Engineer: The target is a DUF35 domain-containing protein from Actinomycetes.

Target sequence: MAYLSPELFATTDPLRLAGSRCLNCGHVHFPPGEQCPNCAEGESRRFALPEHGVVWTWTVQRFAPKAPYVVADEGFMPFAVGYVDLDCVLVESVLLGPLDKLSIGTPVRLVSCQLGGSDDMQSYAFSA

Starting minibinder: MTFPEYPSEKGIRVARTLYDEDGNVLQDPLQVAPATVDGDTVTYNADQDKAALEIFKRMVPDIDEVDLKYDIYYNGRLIDSDTVTIDLN

Predicted complex (target, then binder):
Amino acid sequence: MAYLSPELFATTDPLRLAGSRCLNCGHVHFPPGEQCPNCAEGESRRFALPEHGVVWTWTVQRFAPKAPYVVADEGFMPFAVGYVDLDCVLVESVLLGPLDKLSIGTPVRLVSCQLGGSDDMQSYAFSA
Amino acid sequence: MTFPEYPSEKGIRVARTLYDEDGNVLQDPLQVAPATVDGDTVTYNADQDKAALEIFKRMVPDIDEVDLKYDIYYNGRLIDSDTVTIDLN
């Protein structure tokens, strides 16, 4: 099983995203990296992020995918994009689940799924 | 603000809108988490935006280029805007 942007993961079994924490100022950032985006002197250390969070902000995809996209077995399903609050950091993600159950504060968890395309590449998402 | 690890000025909010190269809206404004806020200076999390765009390209692969417009609000008032163009190819 192959993942898009594998550098974003601390592990894939169990599934955990990676972030980094600055050793100088304590700033946590995603994506992970060695250089702190908050301070000029900072080096950051990589660590596994929590797998559970809550919806912080979100919007709905404005248009449906066009052919020749593969439509999921249950047909086209509108999806949300937003930020998930993992407490230590905010992560942008596709949000999965029934749209009528999504709101700011909705609990979500990290999952992998094939988003678009016909290849076997996995991506991360958060599901309600 | 609700960003425990990001510095922020009280009342600063950043919205990102995605446009195609013809100026059509691809994604409605989304409040996003900036990388840093220091006084009147906002730094965008370009690496996170690029990671999100990799997923976007898979969903709509006939788009080669996206403009990311960032609007910075202070207490509900637009105070600055910036646009970055990203090649999805």
């Amino acid at each position: 099983m192959a993942y898009l942007s594998p550098e974003l993961f601390a592990t894939t079994d169990p599934l955990r995203l990676a972030g980094s924490r600055c050793l100088n100022c304590g700033h946590v950032h995603f994506p992970p990296g060695e250089q702190c985006p908050n301070c000029a002197e900072g080096e950051s250390r990589r660590f596994a992020l929590p797998e559970h969070g809550v919806v912080w902000t979100w919007t709905v995809q404005r248009f449906a995918p066009k052919a020749p996209y593969v439509v999921a077995d249950e047909g086209f399903m509108p999806f949300a994009v937003g930020y998930v609050d993992l407490d230590c950091v905010l992560v942008e993600s596709v949000l999965l689940g029934p749209l009528d159950k999504l709101s700011i504060g909705t609990p979500v968890r990290l999952v992998s799924c094939q988003l678009g395309g016909s290849d076997d590449m996995q991506s991360y998402a958060f599901s309600a | 603000m609700t960003f425990p690890e990001y510095p922020s000025e009280k009342g600063i909010r950043v919205a990102r809108t995605l446009y195609d190269e013809d100026g059509n809206v691809l994604q409605d404004p989304l409040q996003v988490a900036p990388a840093t806020v220091d006084g009147d200076t906002v730094t965008y999390n370009a690496d996170q935006d690029k990671a999100a765009l990799e997923i976007f390209k898979r969903m709509v692969p006939d788009i080669d280029e996206v403009d990311l417009k960032y609007d910075i609000y202070y207490n509900g008032r637009l105070i600055d805007s910036d646009t970055v163009t990203i090649d999805l190819n």

All structures and binding effects here are predictions, not measurements, and may be mistaken.

What happens with Gln48Ile and Ile55Met, in the binder's helix?

Analyst: That candidate is predicted to bind more weakly. Gln48 hydrogen-bonds to the target's backbone at Phe30 and Glu92, which isoleucine's side chain cannot do. Met55 trades the target's Tyr124 for Val94, Leu115 and Ser123, and the pose shifts.

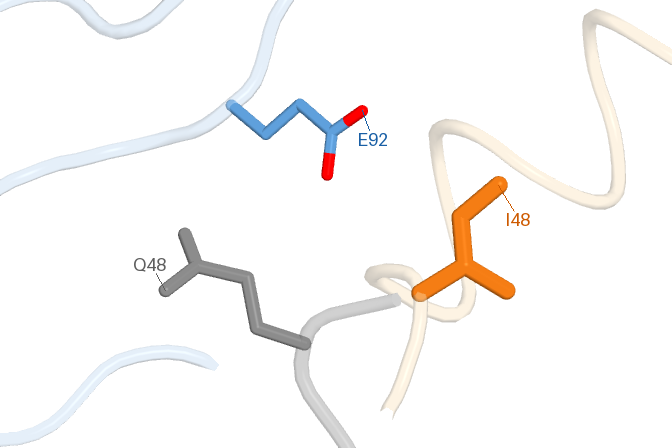
Gln48Ile near the target's Glu92, with the old side chain gray, the new one orange and target residues blue. The close-ups each come from a single predicted structure, whose polar contacts are dashed; the text goes by what most predictions agree on, which may be fewer bonds.

Engineer: What about Tyr6Glu in a loop and Phe56Ser in the helix?

Analyst: A large predicted loss, with no reliable pose. Neither original residue steadily touches the target, so contacts don't explain it.

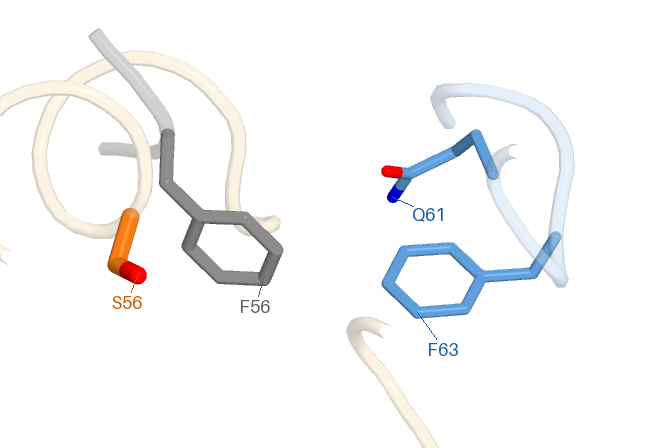
Phe56Ser overlaid near the target's Gln61 and Phe63.

Engineer: And the loop replacements Leu30Val and Gln31Lys?

Analyst: They are expected to hurt badly, and the binder's placement becomes uncertain. Leu30 lies against the target's Thr57, Trp58, Thr59 and Tyr83, which shorter valine may struggle to cover. Gln31 has no steady contact to lose.

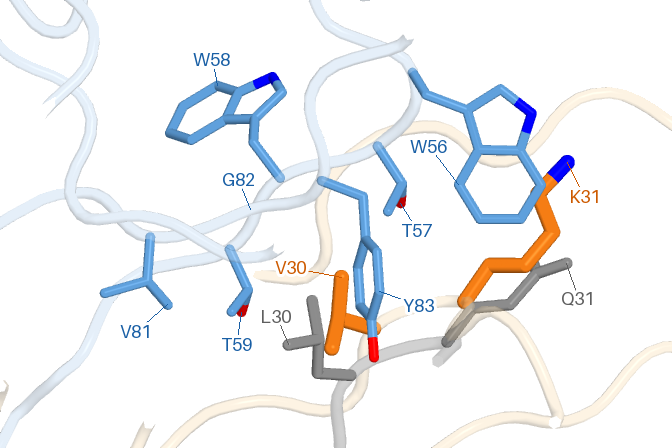
Leu30Val and Gln31Lys near the target's Trp56, Thr57, Trp58 and Tyr83.

Engineer: How do Phe3Met, in a loop, and Phe56Val fare?

Analyst: The candidate is predicted to bind far more weakly, without a dependable pose. It gives up the Phe3 ring that rests on the target's Trp56, though the two replacements can't be separated.

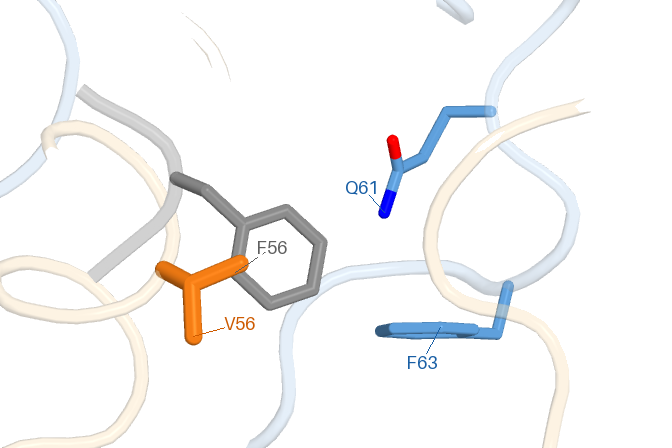
Phe56Val overlaid near the target's Gln61 and Phe63.

Engineer: What of Ala33Pro in a loop and Asp49Thr in the helix?

Analyst: A predicted gain, making this the best design so far. Ala33 only grazes the target's Trp56, whereas proline's ring nestles against Trp56, Tyr83 and Leu90. Asp49 puts a negative charge beside the target's Glu92, and threonine exchanges that likely repulsion for a hydrogen bond. Either could contribute.

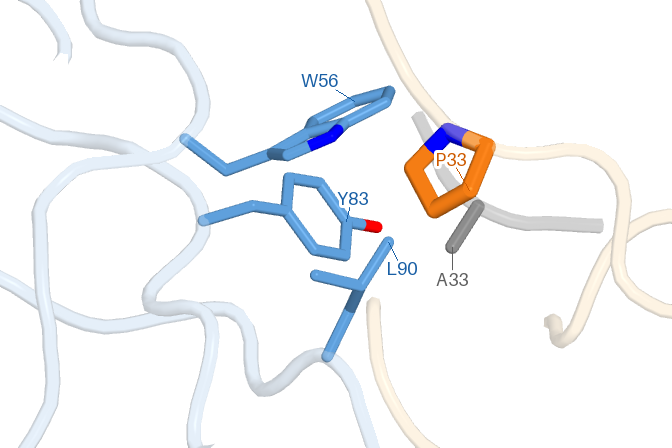
Ala33Pro with the target's Trp56, Tyr83 and Leu90.

Engineer: Building on that, what about Asp20Ala, Leu26Phe and Asp28Glu, all in loop positions?

Analyst: They are expected to hurt greatly, and no trustworthy pose emerges. Leu26 and Asp28 make backbone hydrogen bonds along the target's Thr59 to Arg62, and Asp28 forms a salt bridge with Arg62. Larger side chains may disturb that pairing. Asp20 hardly touches the target.

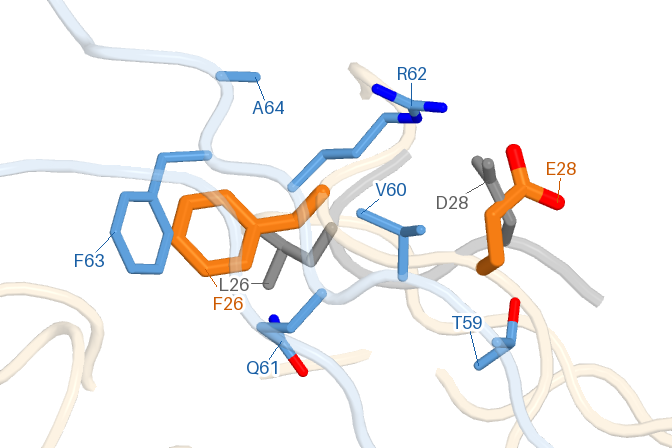
Asp28Glu and Leu26Phe overlaid near the target's Thr59 to Ala64.

Engineer: Suppose Leu26Phe comes with Gln27Asp and, in the helix, Arg58Glu?

Analyst: That brings a large predicted loss. The binder sits differently, and its positions 26 and 27 lose their hydrogen bonds to the target's Gln61. Arg58's salt bridge with the target's Asp119 disappears, and Glu58 lands near the target's like-charged Glu92.

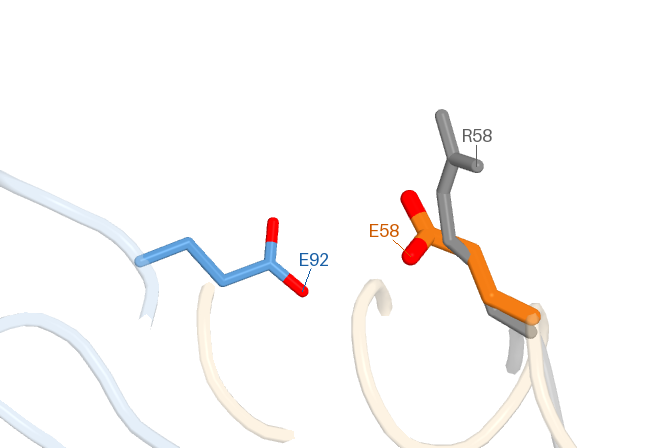
Arg58Glu in the new pose, near the target's Glu92.

Engineer: How about Gln31Lys with Ala52Val in the helix?

Analyst: Much weaker binding is predicted, with the pose in doubt. In the best design so far, Gln31 lies on the target's Trp56 and Thr57, and Ala52 against its Glu92. Valine might crowd that spot.

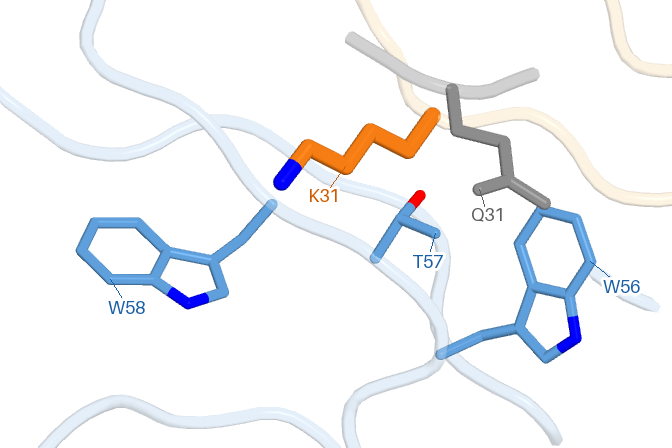
Gln31Lys overlaid near the target's Trp56, Thr57 and Trp58.

Engineer: And Gln31Lys with the helix replacement Glu54Gln?

Analyst: Again a large predicted loss and no reliable pose. Glu54 only brushes the target's Leu4, so suspicion falls on the recurring Lys31, although it never appears alone.

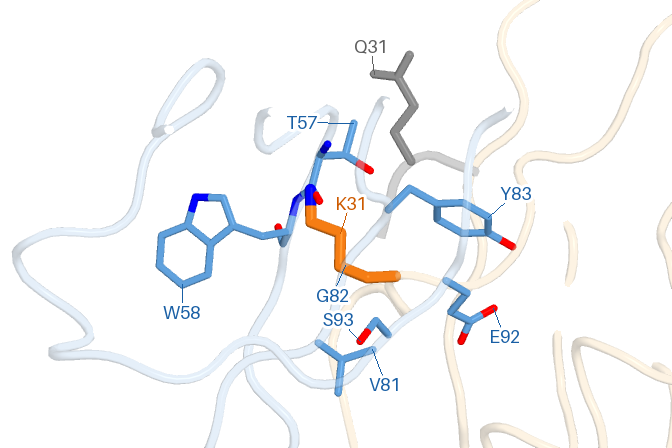
Gln31Lys overlaid near the target's Thr57, Trp58 and Tyr83.

Engineer: What do Leu26Asn and Gln31Glu do?

Analyst: They are expected to help, and both are carried forward. Asn26 keeps a backbone pairing with the target's Arg62, while its amide adds hydrogen bonds to Gln61 and the Arg62 backbone. Glu31 retains glutamine's contacts, so the added bonds are the more visible explanation.

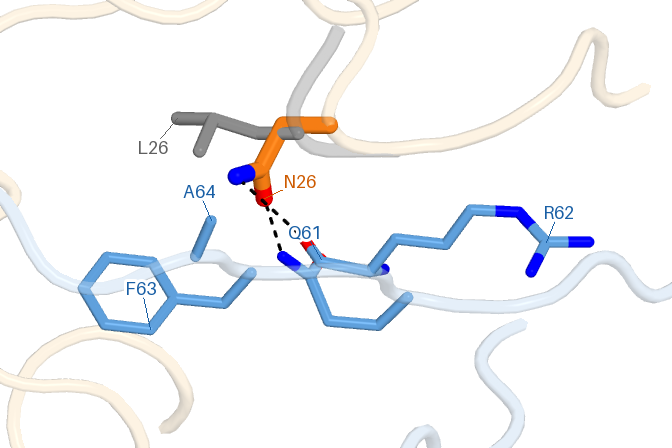
Leu26Asn beside the target's Gln61 and Arg62.

Engineer: What about Asp47Ser and Phe56Val in the helix, with Pro61Gly just beyond it?

Analyst: This candidate is predicted to bind more tightly and becomes the best design so far. Val56 settles against the target's Gln61 and Phe79, which phenylalanine only skims. Ser47 keeps contact with the target's Pro31, and binder position 61 makes no steady contact either way. Valine's earlier loss with Phe3Met suggests that context matters.

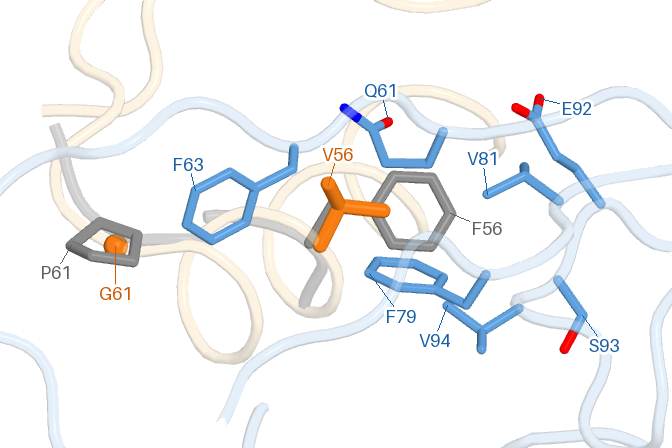
Phe56Val and Pro61Gly near the target's Gln61, Phe63 and Phe79.

Engineer: From there, how do Asn26Leu, Thr49Phe and Met59Asn fare?

Analyst: They are expected to hurt considerably. Leu26 keeps the backbone bonds but loses the side-chain bond to the target's Gln61. Phe49 cannot hydrogen-bond to the target's Glu92. Polar Asn59 still meets the target's Phe79, but exchanges Val94 for Phe63.

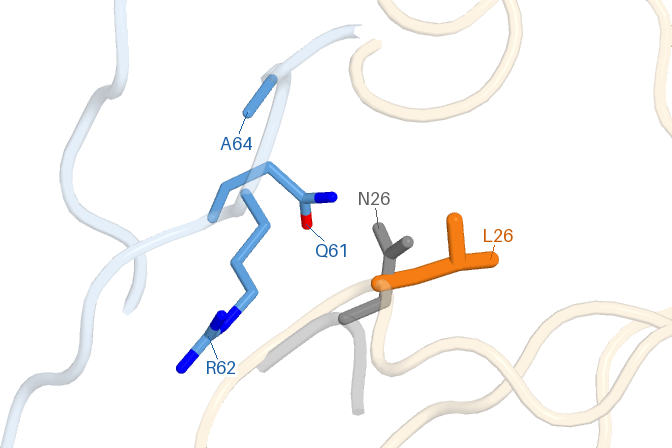
Asn26Leu beside the target's Gln61, Arg62 and Ala64.

Engineer: And Arg16Lys in a strand, with Ser47Thr and Gln48Leu?

Analyst: The predicted loss is large. Lys16 preserves the salt bridge to the target's Glu92, while Thr47 scarcely reaches its Pro31. Leu48 still packs but forfeits glutamine's hydrogen bonds to the target's Leu90 and Glu92 backbone. As with isoleucine, a nonpolar side chain seems insufficient here.

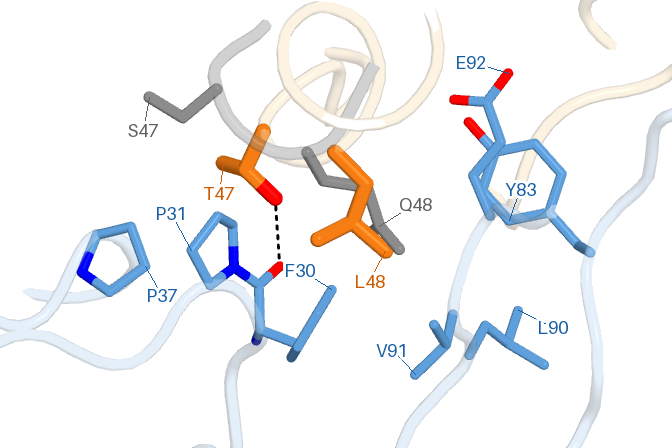
Gln48Leu and Ser47Thr near the target's Phe30, Pro31 and Glu92.

Engineer: What happens with Thr49Tyr, Ile55Leu and Met59Val along the helix?

Analyst: The candidate is predicted to bind much more weakly. Tyr49 loses the hydrogen bond to the target's Glu92, Leu55 leaves the target's Ser123 and Tyr124, and shorter Val59 keeps the target's Phe79 but misses Val94. The helix probably fits less snugly.

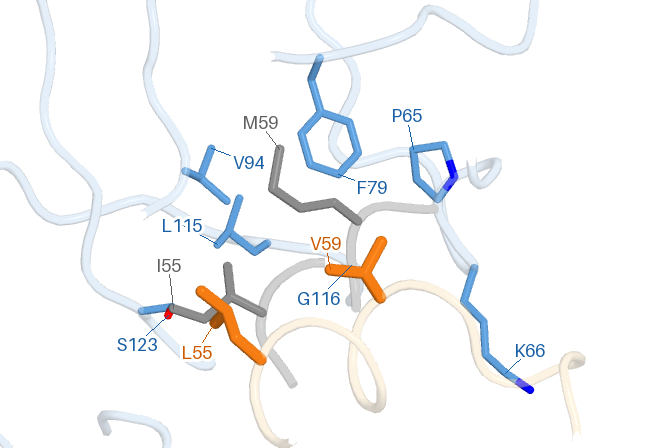
Ile55Leu and Met59Val near the target's Phe79, Val94 and Ser123.

Engineer: How about the loop replacements Val25Tyr and Asn45Ser?

Analyst: They are expected to hurt. Tyr25 gains packing on the target's Phe63, but Ser45 loses asparagine's hydrogen bond to the target's Phe30 backbone, perhaps because it is too short.

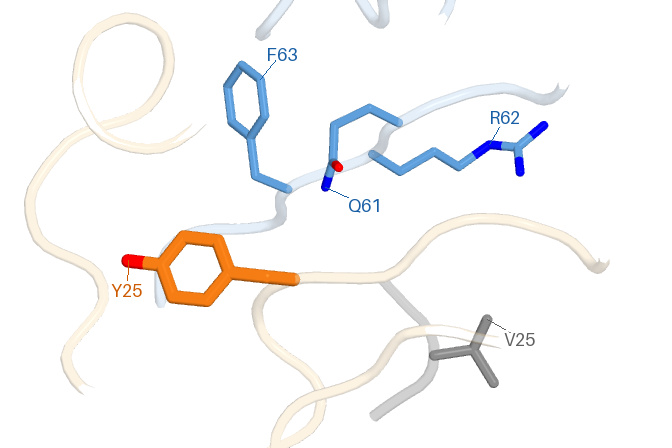
Val25Tyr near the target's Gln61, Arg62 and Phe63.

Engineer: What of Leu30Val, Pro33Gly and Thr49Phe?

Analyst: Together they give a large predicted loss. Val30 falls short of the target's Gly82 and Tyr83, and Gly33, lacking a side chain, also loses Tyr83 and only grazes Trp56 and Leu90. Phe49 touches the target's Glu92 without hydrogen-bonding.

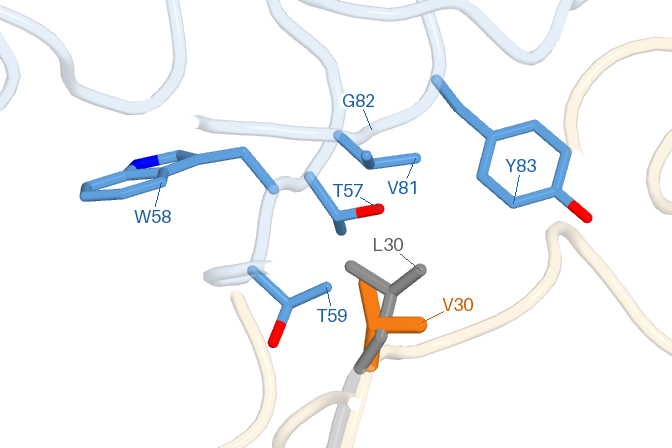
Leu30Val near the target's Thr57, Trp58, Gly82 and Tyr83.

Engineer: And Arg16Lys with Arg58Gln and, in a loop, Glu21Asp?

Analyst: Far weaker binding is predicted. Lys16 keeps its salt bridge and Asp21 gains one with the target's Lys66. Neutral Gln58, however, loses the bridge to the target's Asp119 and contact with Met121, which may outweigh that addition.

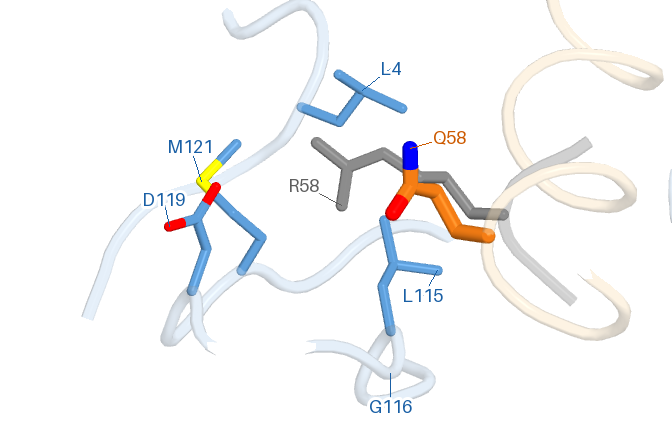
Arg58Gln near the target's Leu115, Asp119 and Met121.

Engineer: What about Asn26Leu, Gln27Ala and Glu31Lys?

Analyst: They are expected to hurt severely, leaving the pose uncertain. The first two remove side chains that hydrogen-bond to the target's Gln61. Every candidate with Lys31 lacks a reliable pose, though contacts don't reveal why.

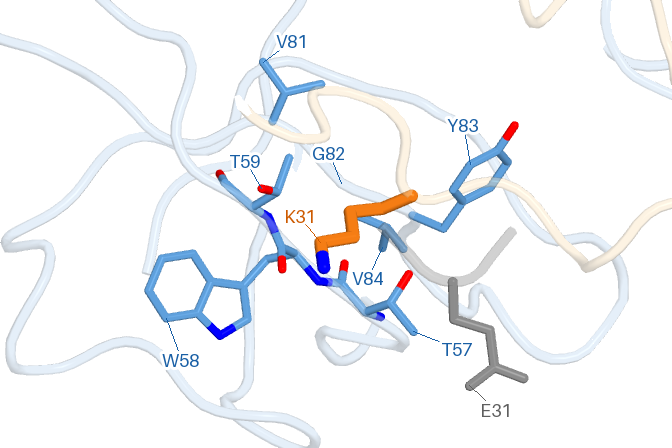
Glu31Lys overlaid near the target's Thr57, Trp58 and Tyr83.

Engineer: How do Leu30Phe, Pro33His and, in the helix, Val60Thr fare?

Analyst: Predicted binding is essentially unchanged, so they aren't kept. Phe30 covers most of leucine's patch, His33 meets the same target residues as proline, and Thr60 keeps the target's Phe79 while adding Phe63 and Phe76. Rings appear tolerated at binder positions 30 and 33.

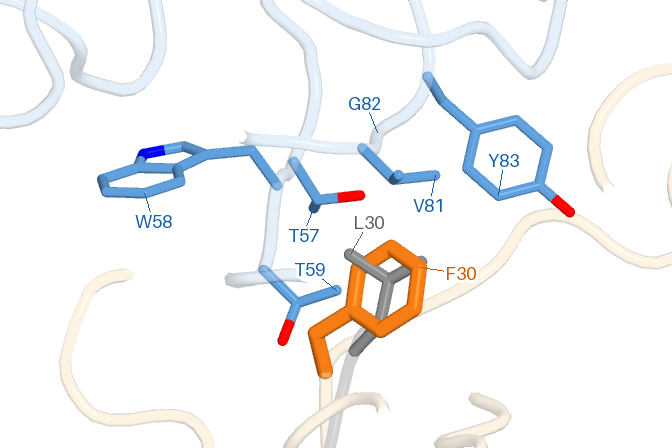
Leu30Phe near the target's Thr57, Trp58, Thr59 and Tyr83.

Engineer: Which design is best overall?

Analyst: The one carrying Leu26Asn, Gln31Glu, Ala33Pro, Asp47Ser, Asp49Thr, Phe56Val and Pro61Gly. It is predicted to bind far more tightly than the start, with a confidently modelled interface.

Final sequence: MTFPEYPSEKGIRVARTLYDEDGNVNQDPLEVPPATVDGDTVTYNASQTKAALEIVKRMVGDIDEVDLKYDIYYNGRLIDSDTVTIDLN

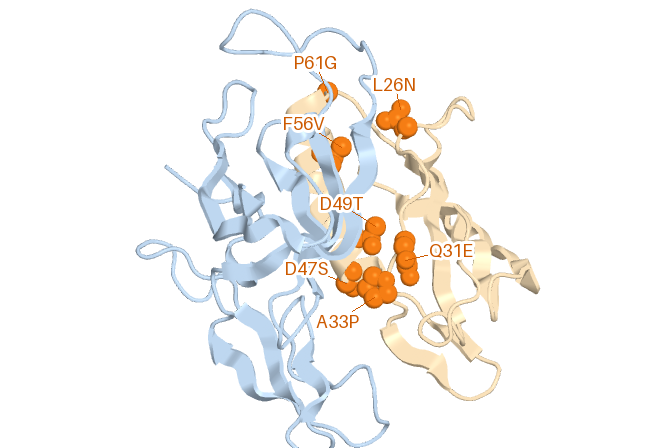
The final complex, with the target pale blue, the binder pale orange and changed side chains as orange spheres.

Engineer: What does this target want from a binder?

Analyst: The replacements come in groups, so individual preferences are inferences. The predictions favor a loop paired with the target's Thr59 to Arg62, using binder Asn26, Gln27 and Asp28 for hydrogen bonds and a salt bridge. Binder positions 30 and 33 need enough bulk to cover the target's patch around Trp56, Trp58 and Tyr83, as leucine and proline do.

Around the target's Phe30 and Glu92, they favor hydrogen-bond donors, namely binder Asn45, Gln48 and Thr49, with a positive charge at 16. Further along the helix, nonpolar Ile55, Val56 and Met59 cover the target's Tyr124, Phe79 and Val94, while binder Arg58 pairs with the target's Asp119.

On the binder, they argue against lysine at 31, phenylalanine at 26, shrinking 30 or 33, nonpolar side chains at 48, acidic or aromatic ones at 49, and losing the positive charge at 58.